Target, a HicB-like antitoxin domain-containing protein from Bacillota: MKETYIYPAIFDYASDGISVSFPDLPGCFTCGDNEEEAVRNAKEAMALHISGMEDDGDVIPEPTPISKIKVEDNQIVVPIEVWMPYYRSGIKTVYVKKTLTIPSWLNSVAERSKINFSQVLQEALKEKLGIREYKQ

Starting binder, a 120-residue nanobody (VHH): EVQLVESGGGLVQPGGSLRLSCTTSTSSFRNSYMGWYRQAPGKQRELVASINTVDYTRYADSMKGRFTISRDNARNTVFLEMNNLTTEDTAVYYCNALLARRGGGPVSYWGQGTQVTVSS

Predicted starting complex, target first:
Amino acid sequence: MKETYIYPAIFDYASDGISVSFPDLPGCFTCGDNEEEAVRNAKEAMALHISGMEDDGDVIPEPTPISKIKVEDNQIVVPIEVWMPYYRSGIKTVYVKKTLTIPSWLNSVAERSKINFSQVLQEALKEKLGIREYKQ
Amino acid sequence: EVQLVESGGGLVQPGGSLRLSCTTSTSSFRNSYMGWYRQAPGKQRELVASINTVDYTRYADSMKGRFTISRDNARNTVFLEMNNLTTEDTAVYYCNALLARRGGGPVSYWGQGTQVTVSS
């Protein structure tokens, strides 16, 4: 199972924003009001499309080299990289229970400090895995 | 419903040439990712050539320089020009279309295949 995908996206600049398309992913479109939003939306759209192709067992096209994509005057090519484990879990938010043990002294201190164990565990796991979340 | 119809296969001598055609029934041909695959008896289906939504072409290493993929959007047709054929090119050749769909990722469609036989 491939963890990272990189595909070229065409950013098409217009007076009302940026339109995003993927030459190798038919039907994968999005947009943004500015470049930061367009990149963020492109990652999400790309991840959704690839996840759907993986779920269906479809052949996933190889990415076209950025240098080989011909663009018009109002367009640029932007490489979009997606780390799929983040999007596979976040697209279908399903919570699971984990039963763990910790030293009793640590549990007592954490409970007295009103620590949210679930939130702390999630943050620690994301940090260890190098997951960076983009806020909406 | 999408239909792909291949044609142009047949018997040819080593060193010969063939042109395969694949016509699609979809009006969305311009937004498609098209490919030619082949399968010899007892072997896995393999990519021969592909052409993406902006006409960038890709070839398997063994076909490089001998085969050319192209398309005619006005006729909803993709072509495979095969030159300097050898007996190792004997296979059923399949047209593949990867098309956009509403919601989710694109969907793959396959033709019935056309037989290419290279023998003296």

The site on the target comprised a loop region (F22, P23, D24, P26, G27), strand residue F29, a helical face (H49, G52, M53, D56), and another loop (D58, V59, P61 to P65) leading toward helical K68. It mixed acidic side chains with nonpolar, proline-rich surface. Numbering is sequential along each chain and follows no antibody scheme.

All structures and binding outcomes here were computed, not measured. Each variant was built on and compared with the best design so far, called the reference. The first reference was the starting nanobody, which could not be placed on the target with confidence.

## Variant 1: A100->W

The predicted effect of A100->W on binding was a reduction. The replacement exchanged a methyl group in the binder's CDR3 for a bulky indole. Neither design had a reliable pose, so no contact could explain the result.

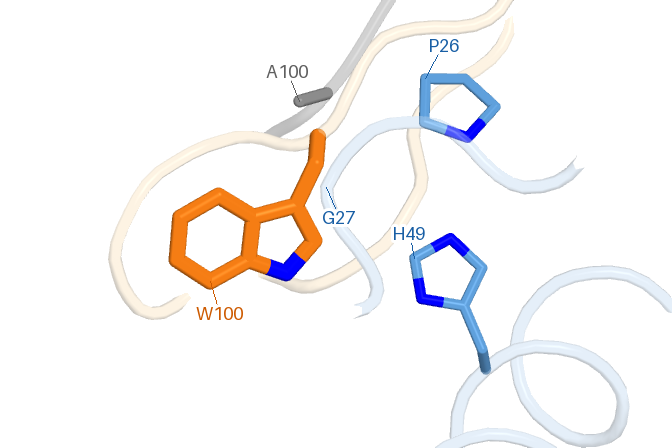
A100->W near target P26, G27 and H49, with the old side chain gray, the new one orange and target residues blue. In every panel, a dashed line is a polar contact in that particular model; the text counts only contacts that most of the models share.

## Variant 2: Y56->L

For Y56->L, the computed verdict was a loss. Leucine kept this CDR2 position hydrophobic but gave up the aromatic ring and hydroxyl. The binder's placement remained uncertain, leaving the cause open.

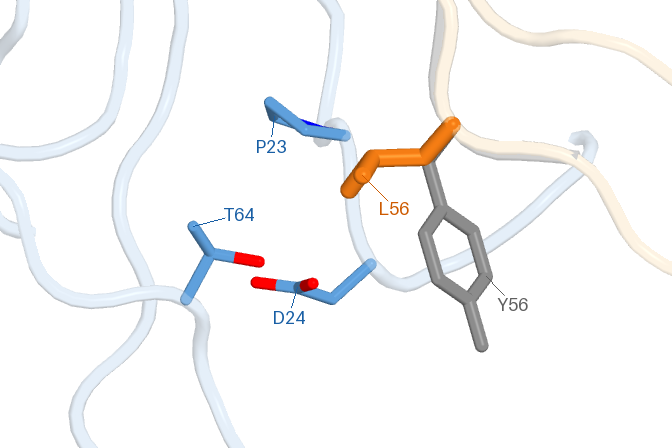
Y56->L near target P23, D24 and T64, with the old binder laid onto the new pose.

## Variant 3: G104->S

According to the model, G104->S likely diminished binding. Serine allows fewer backbone conformations than glycine, which may have mattered in CDR3, but there was no dependable complex against which to check that idea.

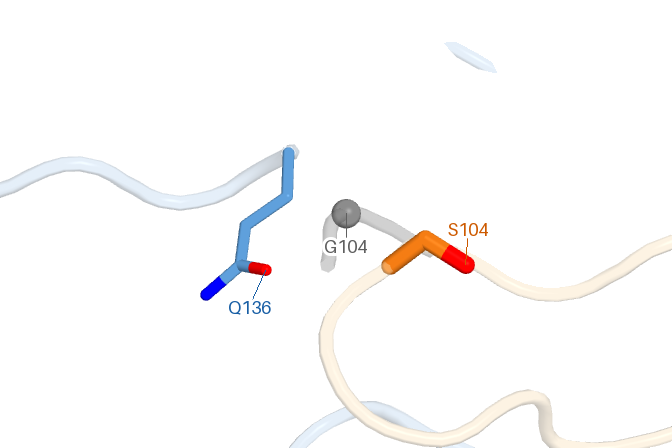
G104->S near target Q136, with the old binder laid onto the new pose.

## Variant 4: Y56->S/A100->V

With Y56->S/A100->V, predicted affinity worsened. CDR2 lost an aromatic ring while CDR3 gained a branched side chain. The binding mode was still unresolved, and the two effects could not be separated.

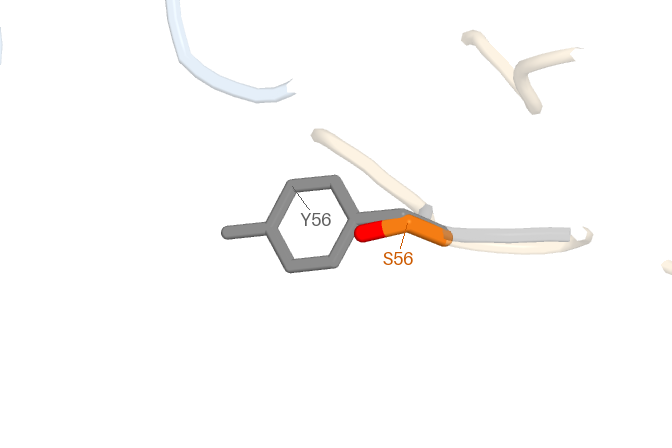
Y56->S, with the old binder laid onto the new pose and no target residue close enough to draw.

## Variant 5: N52->R

For modelled binding, N52->R was harmful. A long, positive side chain in CDR2 might seem suited to an acidic site, but no trustworthy pose emerged. The starting design remained the reference.

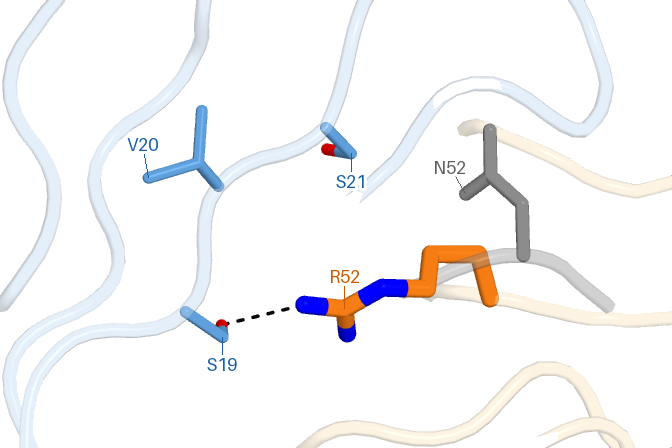
N52->R near target S19, V20 and S21, with the old binder laid onto the new pose.

## Variant 6: V107->S

When V107->S was introduced, predicted binding improved. The nanobody now took a confident pose, with S107 in CDR3 hydrogen-bonding to target D58 through both backbone and side chain. A hydroxyl can donate to a carboxylate where valine's methyl groups cannot, which plausibly helped settle the loop. This variant became the reference.

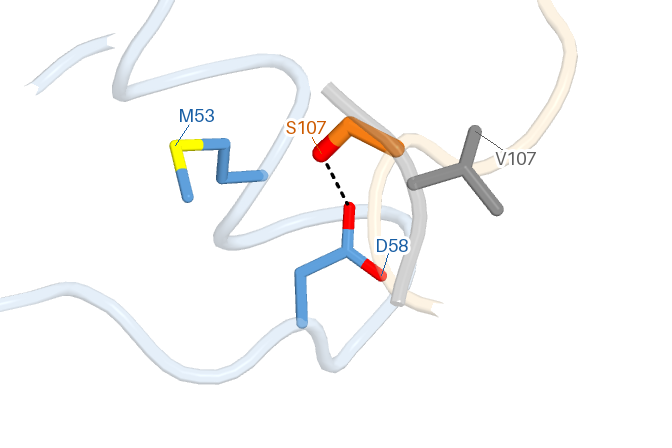
V107->S beside target M53 and D58.

## Variant 7: P106->Y

The effect of P106->Y on computed binding was a large improvement. Proline at this CDR3 position had only grazed target D56 and D58. Tyrosine lay against target H49, M53 and D58 and hydrogen-bonded to D58, suggesting that a broad ring with a polar tip suited this partly nonpolar, partly acidic patch.

Nearby, binder G105 gained a backbone-to-backbone hydrogen bond with target G27. Binder L98 lost its contact with target M53, and binder S107 lost its bonds to D58, so the contacts that accompanied one gain gave way in the next. Y106 was carried forward alongside S107.

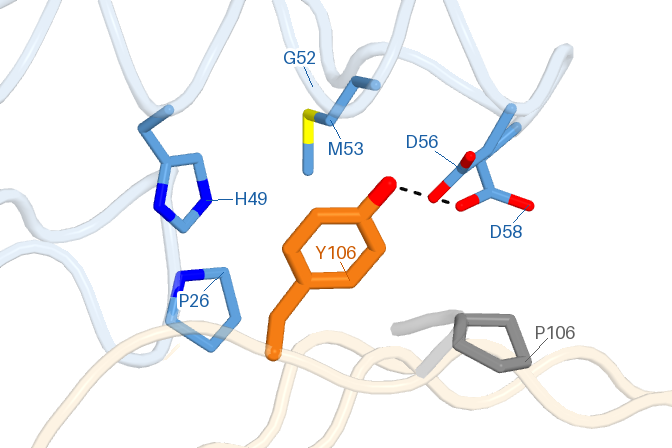
P106->Y among target H49, M53, D56 and D58, with the old binder laid onto the new pose.

## Variant 8: T53->N/Y106->G

The predicted verdict on T53->N/Y106->G was a heavy loss. In the reference, T53 in CDR2 had hydrogen-bonded to the backbone of target P23 through its own backbone and side chain, while resting against target P23 and P26. Changing it and removing the Y106 ring left no reliable pose. Either replacement, or both, could have been responsible.

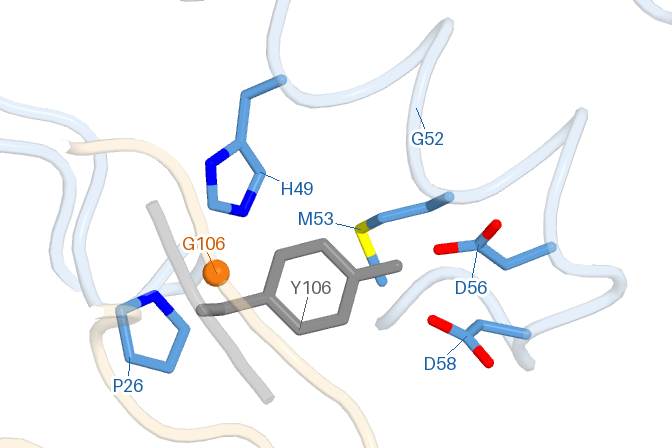
Y106->G among target H49, M53, D56 and D58.

## Variant 9: G105->A

The model indicated that G105->A likely weakened binding greatly. The backbone hydrogen bond from this CDR3 position to target G27 disappeared, and alanine only brushed that residue. Glycine probably permitted a close approach or a backbone turn that even a methyl group disturbed.

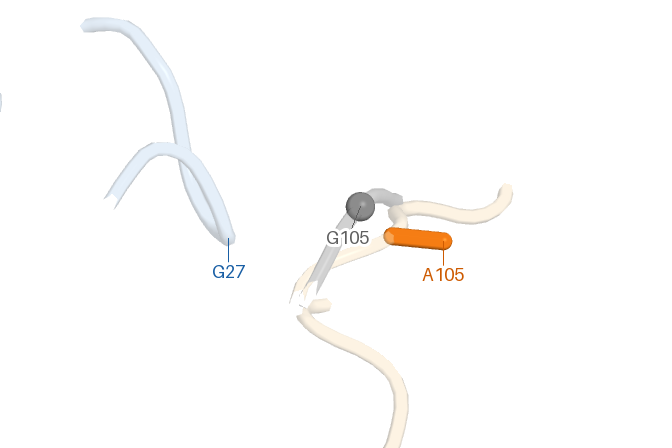
G105->A beside target G27.

## Variant 10: G105->L

With G105->L, predicted affinity worsened sharply. Leucine also lost the backbone bond to target G27 and made only glancing contact with target P26 and G27. Extra hydrophobic surface apparently could not substitute for the fit that glycine allowed.

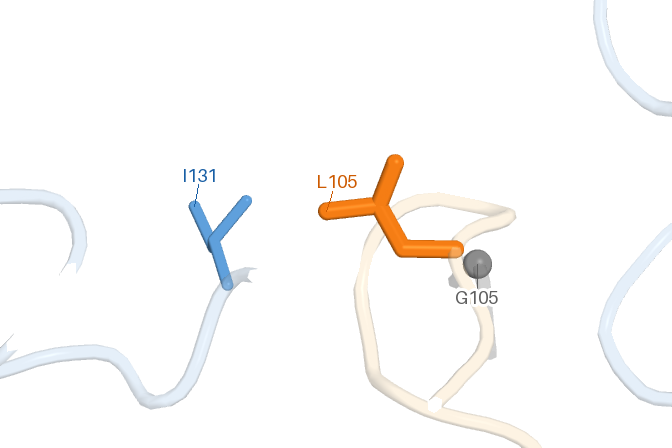
G105->L near target I131, with the old binder laid onto the new pose.

## Variant 11: G105->M/S108->Q

For computed binding, G105->M/S108->Q was detrimental. Methionine gave up the bond to target G27 and merely skimmed P26 and G27, while binder Y33 lost contact with target D24. In CDR3, Q108 kept serine's packing against target D58 and added hydrogen bonds to D58 and the backbone of target V59.

The decline was milder than with alanine or leucine at 105. Glutamine's longer reach may have compensated in part, but neither replacement was tested alone.

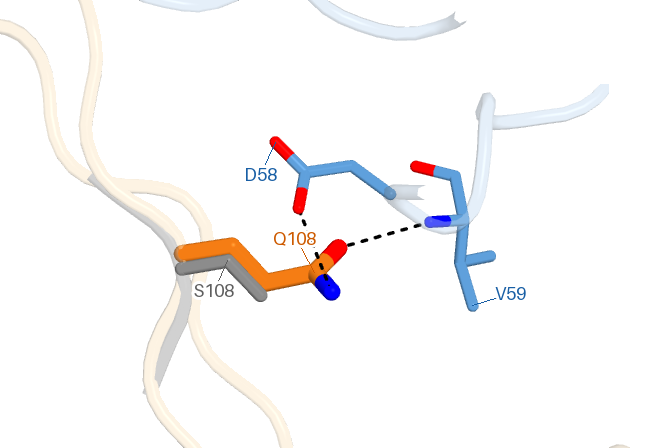
S108->Q beside target D58 and V59.

## Variant 12: Y106->V

When Y106->V entered the reference, predicted binding declined steeply. Valine still touched target H49 and M53, but lost both the packing and the hydrogen bond with D58. The bond between binder G105 and target G27 went too. Nonpolar contact with the helix thus seemed insufficient, and tyrosine may also have held the neighboring backbone in position.

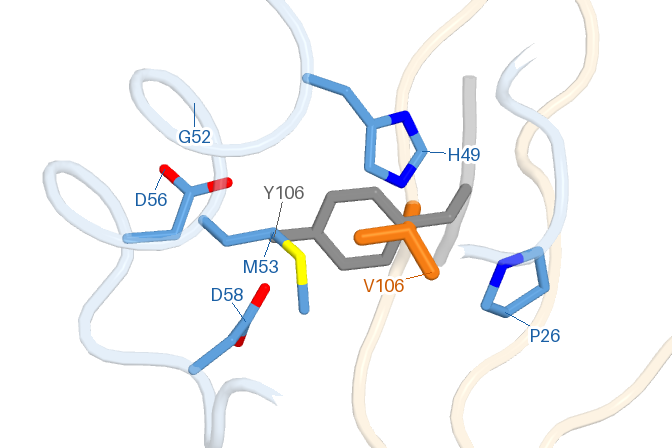
Y106->V among target H49, M53 and D58.

## Variant 13: N52->L

The modelled effect of N52->L was a large reduction in binding. N52 in CDR2 had sat against target P23 and D24 and hydrogen-bonded to target D24 and T64. Leucine is similar in size, but its side chain cannot form such bonds, and the binder could no longer be placed reliably. The polar amide was probably what this position needed.

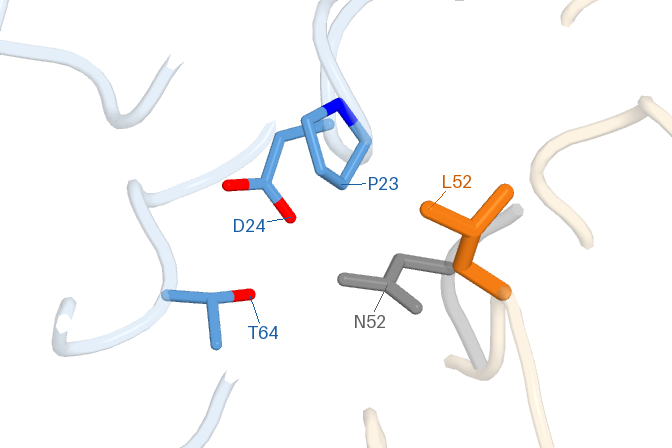
N52->L near target P23, D24 and T64, with the variant laid onto the earlier design's pose.

## Variant 14: S108->G

For S108->G, the computed verdict was a loss. Serine had rested against target D58, whereas glycine kept no consistent contact, and binder Y33 again parted from target D24. Lost packing or a more flexible CDR3 could have accounted for the decline.

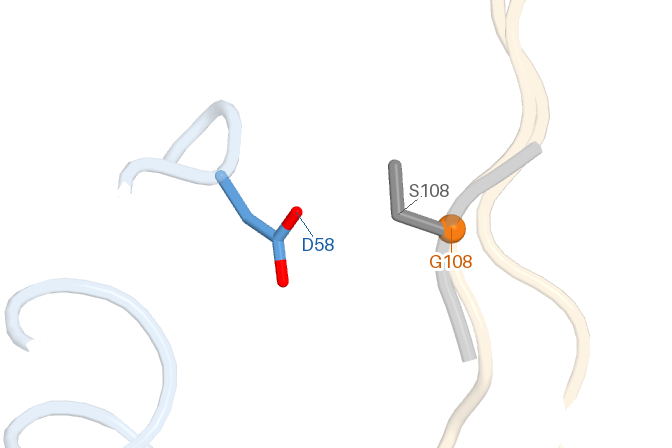
S108->G beside target D58.

## Variant 15: M34->V/L98->Q

By the model's account, M34->V/L98->Q likely enhanced binding. In CDR3, L98 had lain against target P26 and P61. Glutamine gave up P26, kept P61 and added a hydrogen bond to the backbone of target V59. Its methylene groups can pack against a proline while its amide satisfies a backbone polar group.

Position 34 in CDR1 had no persistent target contact before or after, though it could have acted through the nanobody's fold, so the gain belonged to the pair. Binder Y33 lost target D24 here too, suggesting that this contact was dispensable. Both replacements joined S107 and Y106 in the reference.

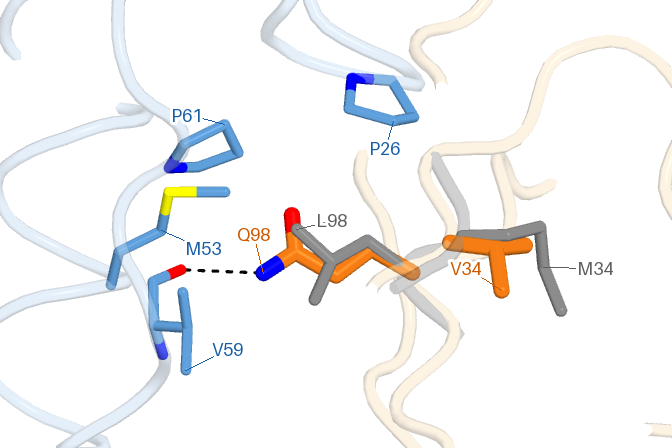
M34->V/L98->Q with target P26, M53, V59 and P61.

## Variant 16: Y106->P

With Y106->P, expected affinity worsened greatly. Restoring the original proline traded tyrosine's contacts with target H49, M53 and D58 for a faint touch on D56. Binder A100 also came away from target P26, and binder G105 lost its bond to target G27. As with valine, the damage spread, supporting the idea that tyrosine organized this stretch of CDR3.

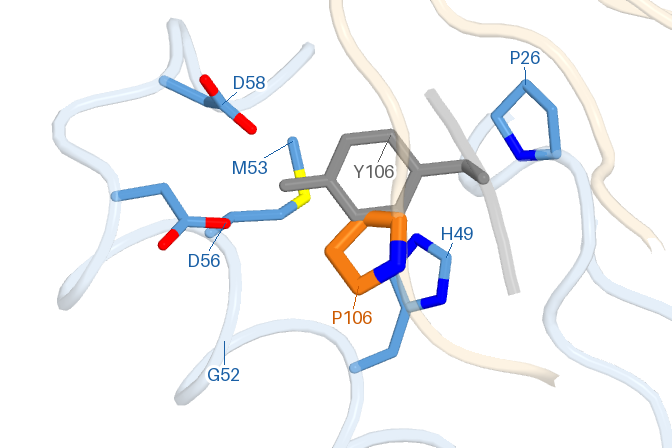
Y106->P among target H49, M53, D56 and D58.

## Variant 17: Y33->R/T53->S

For predicted binding, Y33->R/T53->S was very harmful. Arginine in CDR1 still lay against target P26 and P61, as tyrosine had. Serine kept the side-chain hydrogen bond to the backbone of target P23, but lost threonine's backbone-to-backbone bond and its packing with P23 and P26. Packing also disappeared between binder N52 and target P23, and between binder Q98 and target P61.

Threonine's methyl group and tyrosine's ring may both have fitted the prolines better, but their contributions were not isolated.

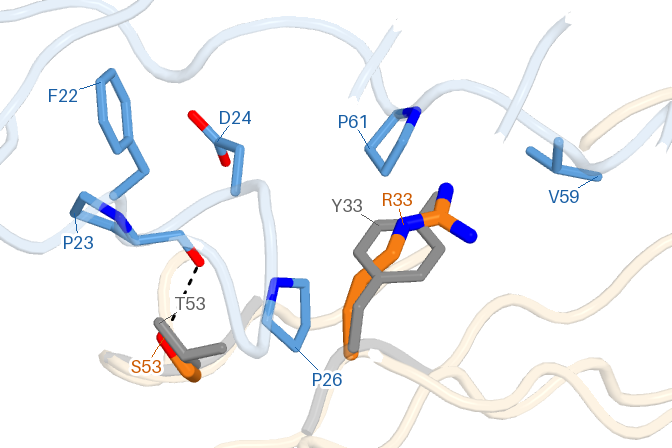
Y33->R/T53->S with target P23, D24, P26 and P61.

## Variant 18: Y56->D

When Y56->D was introduced, modelled binding fell sharply. The CDR2 tyrosine had covered target T64, P65 and K68, and with aspartate the pose became uncertain. Although a carboxylate could in principle pair with K68, the ring's broad surface apparently mattered more. The earlier losses with leucine and serine here fitted that reading, though both lacked reliable poses and serine came with another replacement.

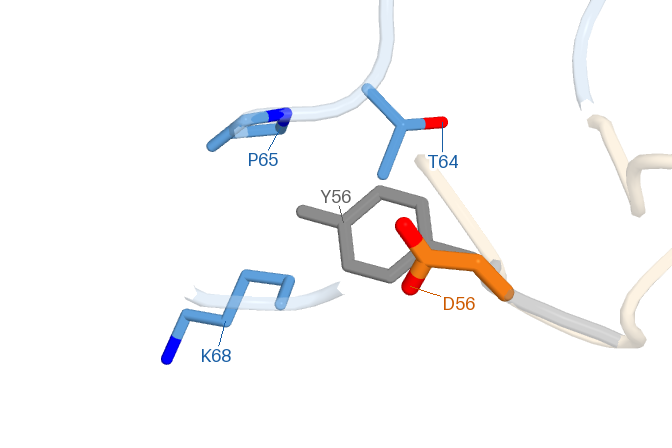
Y56->D near target T64, P65 and K68, with the variant laid onto the earlier design's pose.

## The final design

The best design was variant 15, which carried M34->V/L98->Q/P106->Y/V107->S and was predicted to bind far better than the start, with a confidently modelled interface.

Final sequence: EVQLVESGGGLVQPGGSLRLSCTTSTSSFRNSYVGWYRQAPGKQRELVASINTVDYTRYADSMKGRFTISRDNARNTVFLEMNNLTTEDTAVYYCNAQLARRGGGYSSYWGQGTQVTVSS

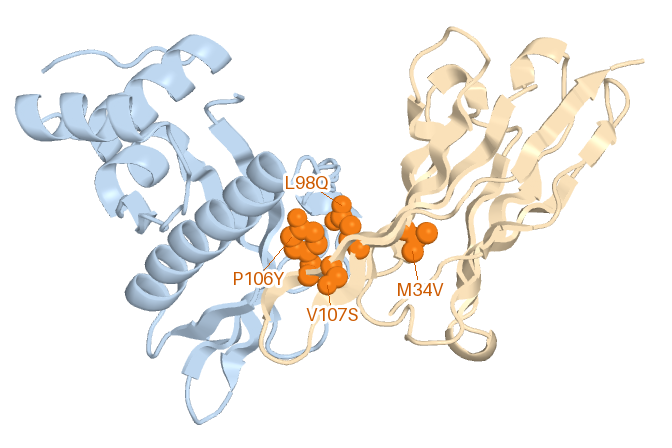
The whole final complex, with the target pale blue, the binder pale orange and side chains that differ from the start as orange spheres.

## What this target wants

In CDR3, the predictions favored tyrosine at 106, covering target H49 and M53 while bonding to D58, and glycine at 105, meeting the backbone of target G27. Serine was preferred to valine at 107 and to glycine at 108. Glutamine at 98, reaching the backbone of target V59, was favored together with valine at 34.

In CDR2, they favored a small amide at 52 for target D24 and T64, and an aromatic ring at 56 for target T64, P65 and K68. Binder T53 and Y33 appeared worth keeping against the target's prolines, though each was changed only in a pair. Supporting contacts, untested in this pose, ran from binder V54 to target P23, R58 to target E62 and P63, A100 to target P26, and framework Y37 and W110 to target V59.

The predictions argued against adding a side chain at 105, shrinking 106, putting leucine or arginine at 52, or giving up the ring at 56. Overall, they favored close packing against the target's prolines and helix, with neutral polar groups placed to hydrogen-bond to its aspartates and exposed backbone.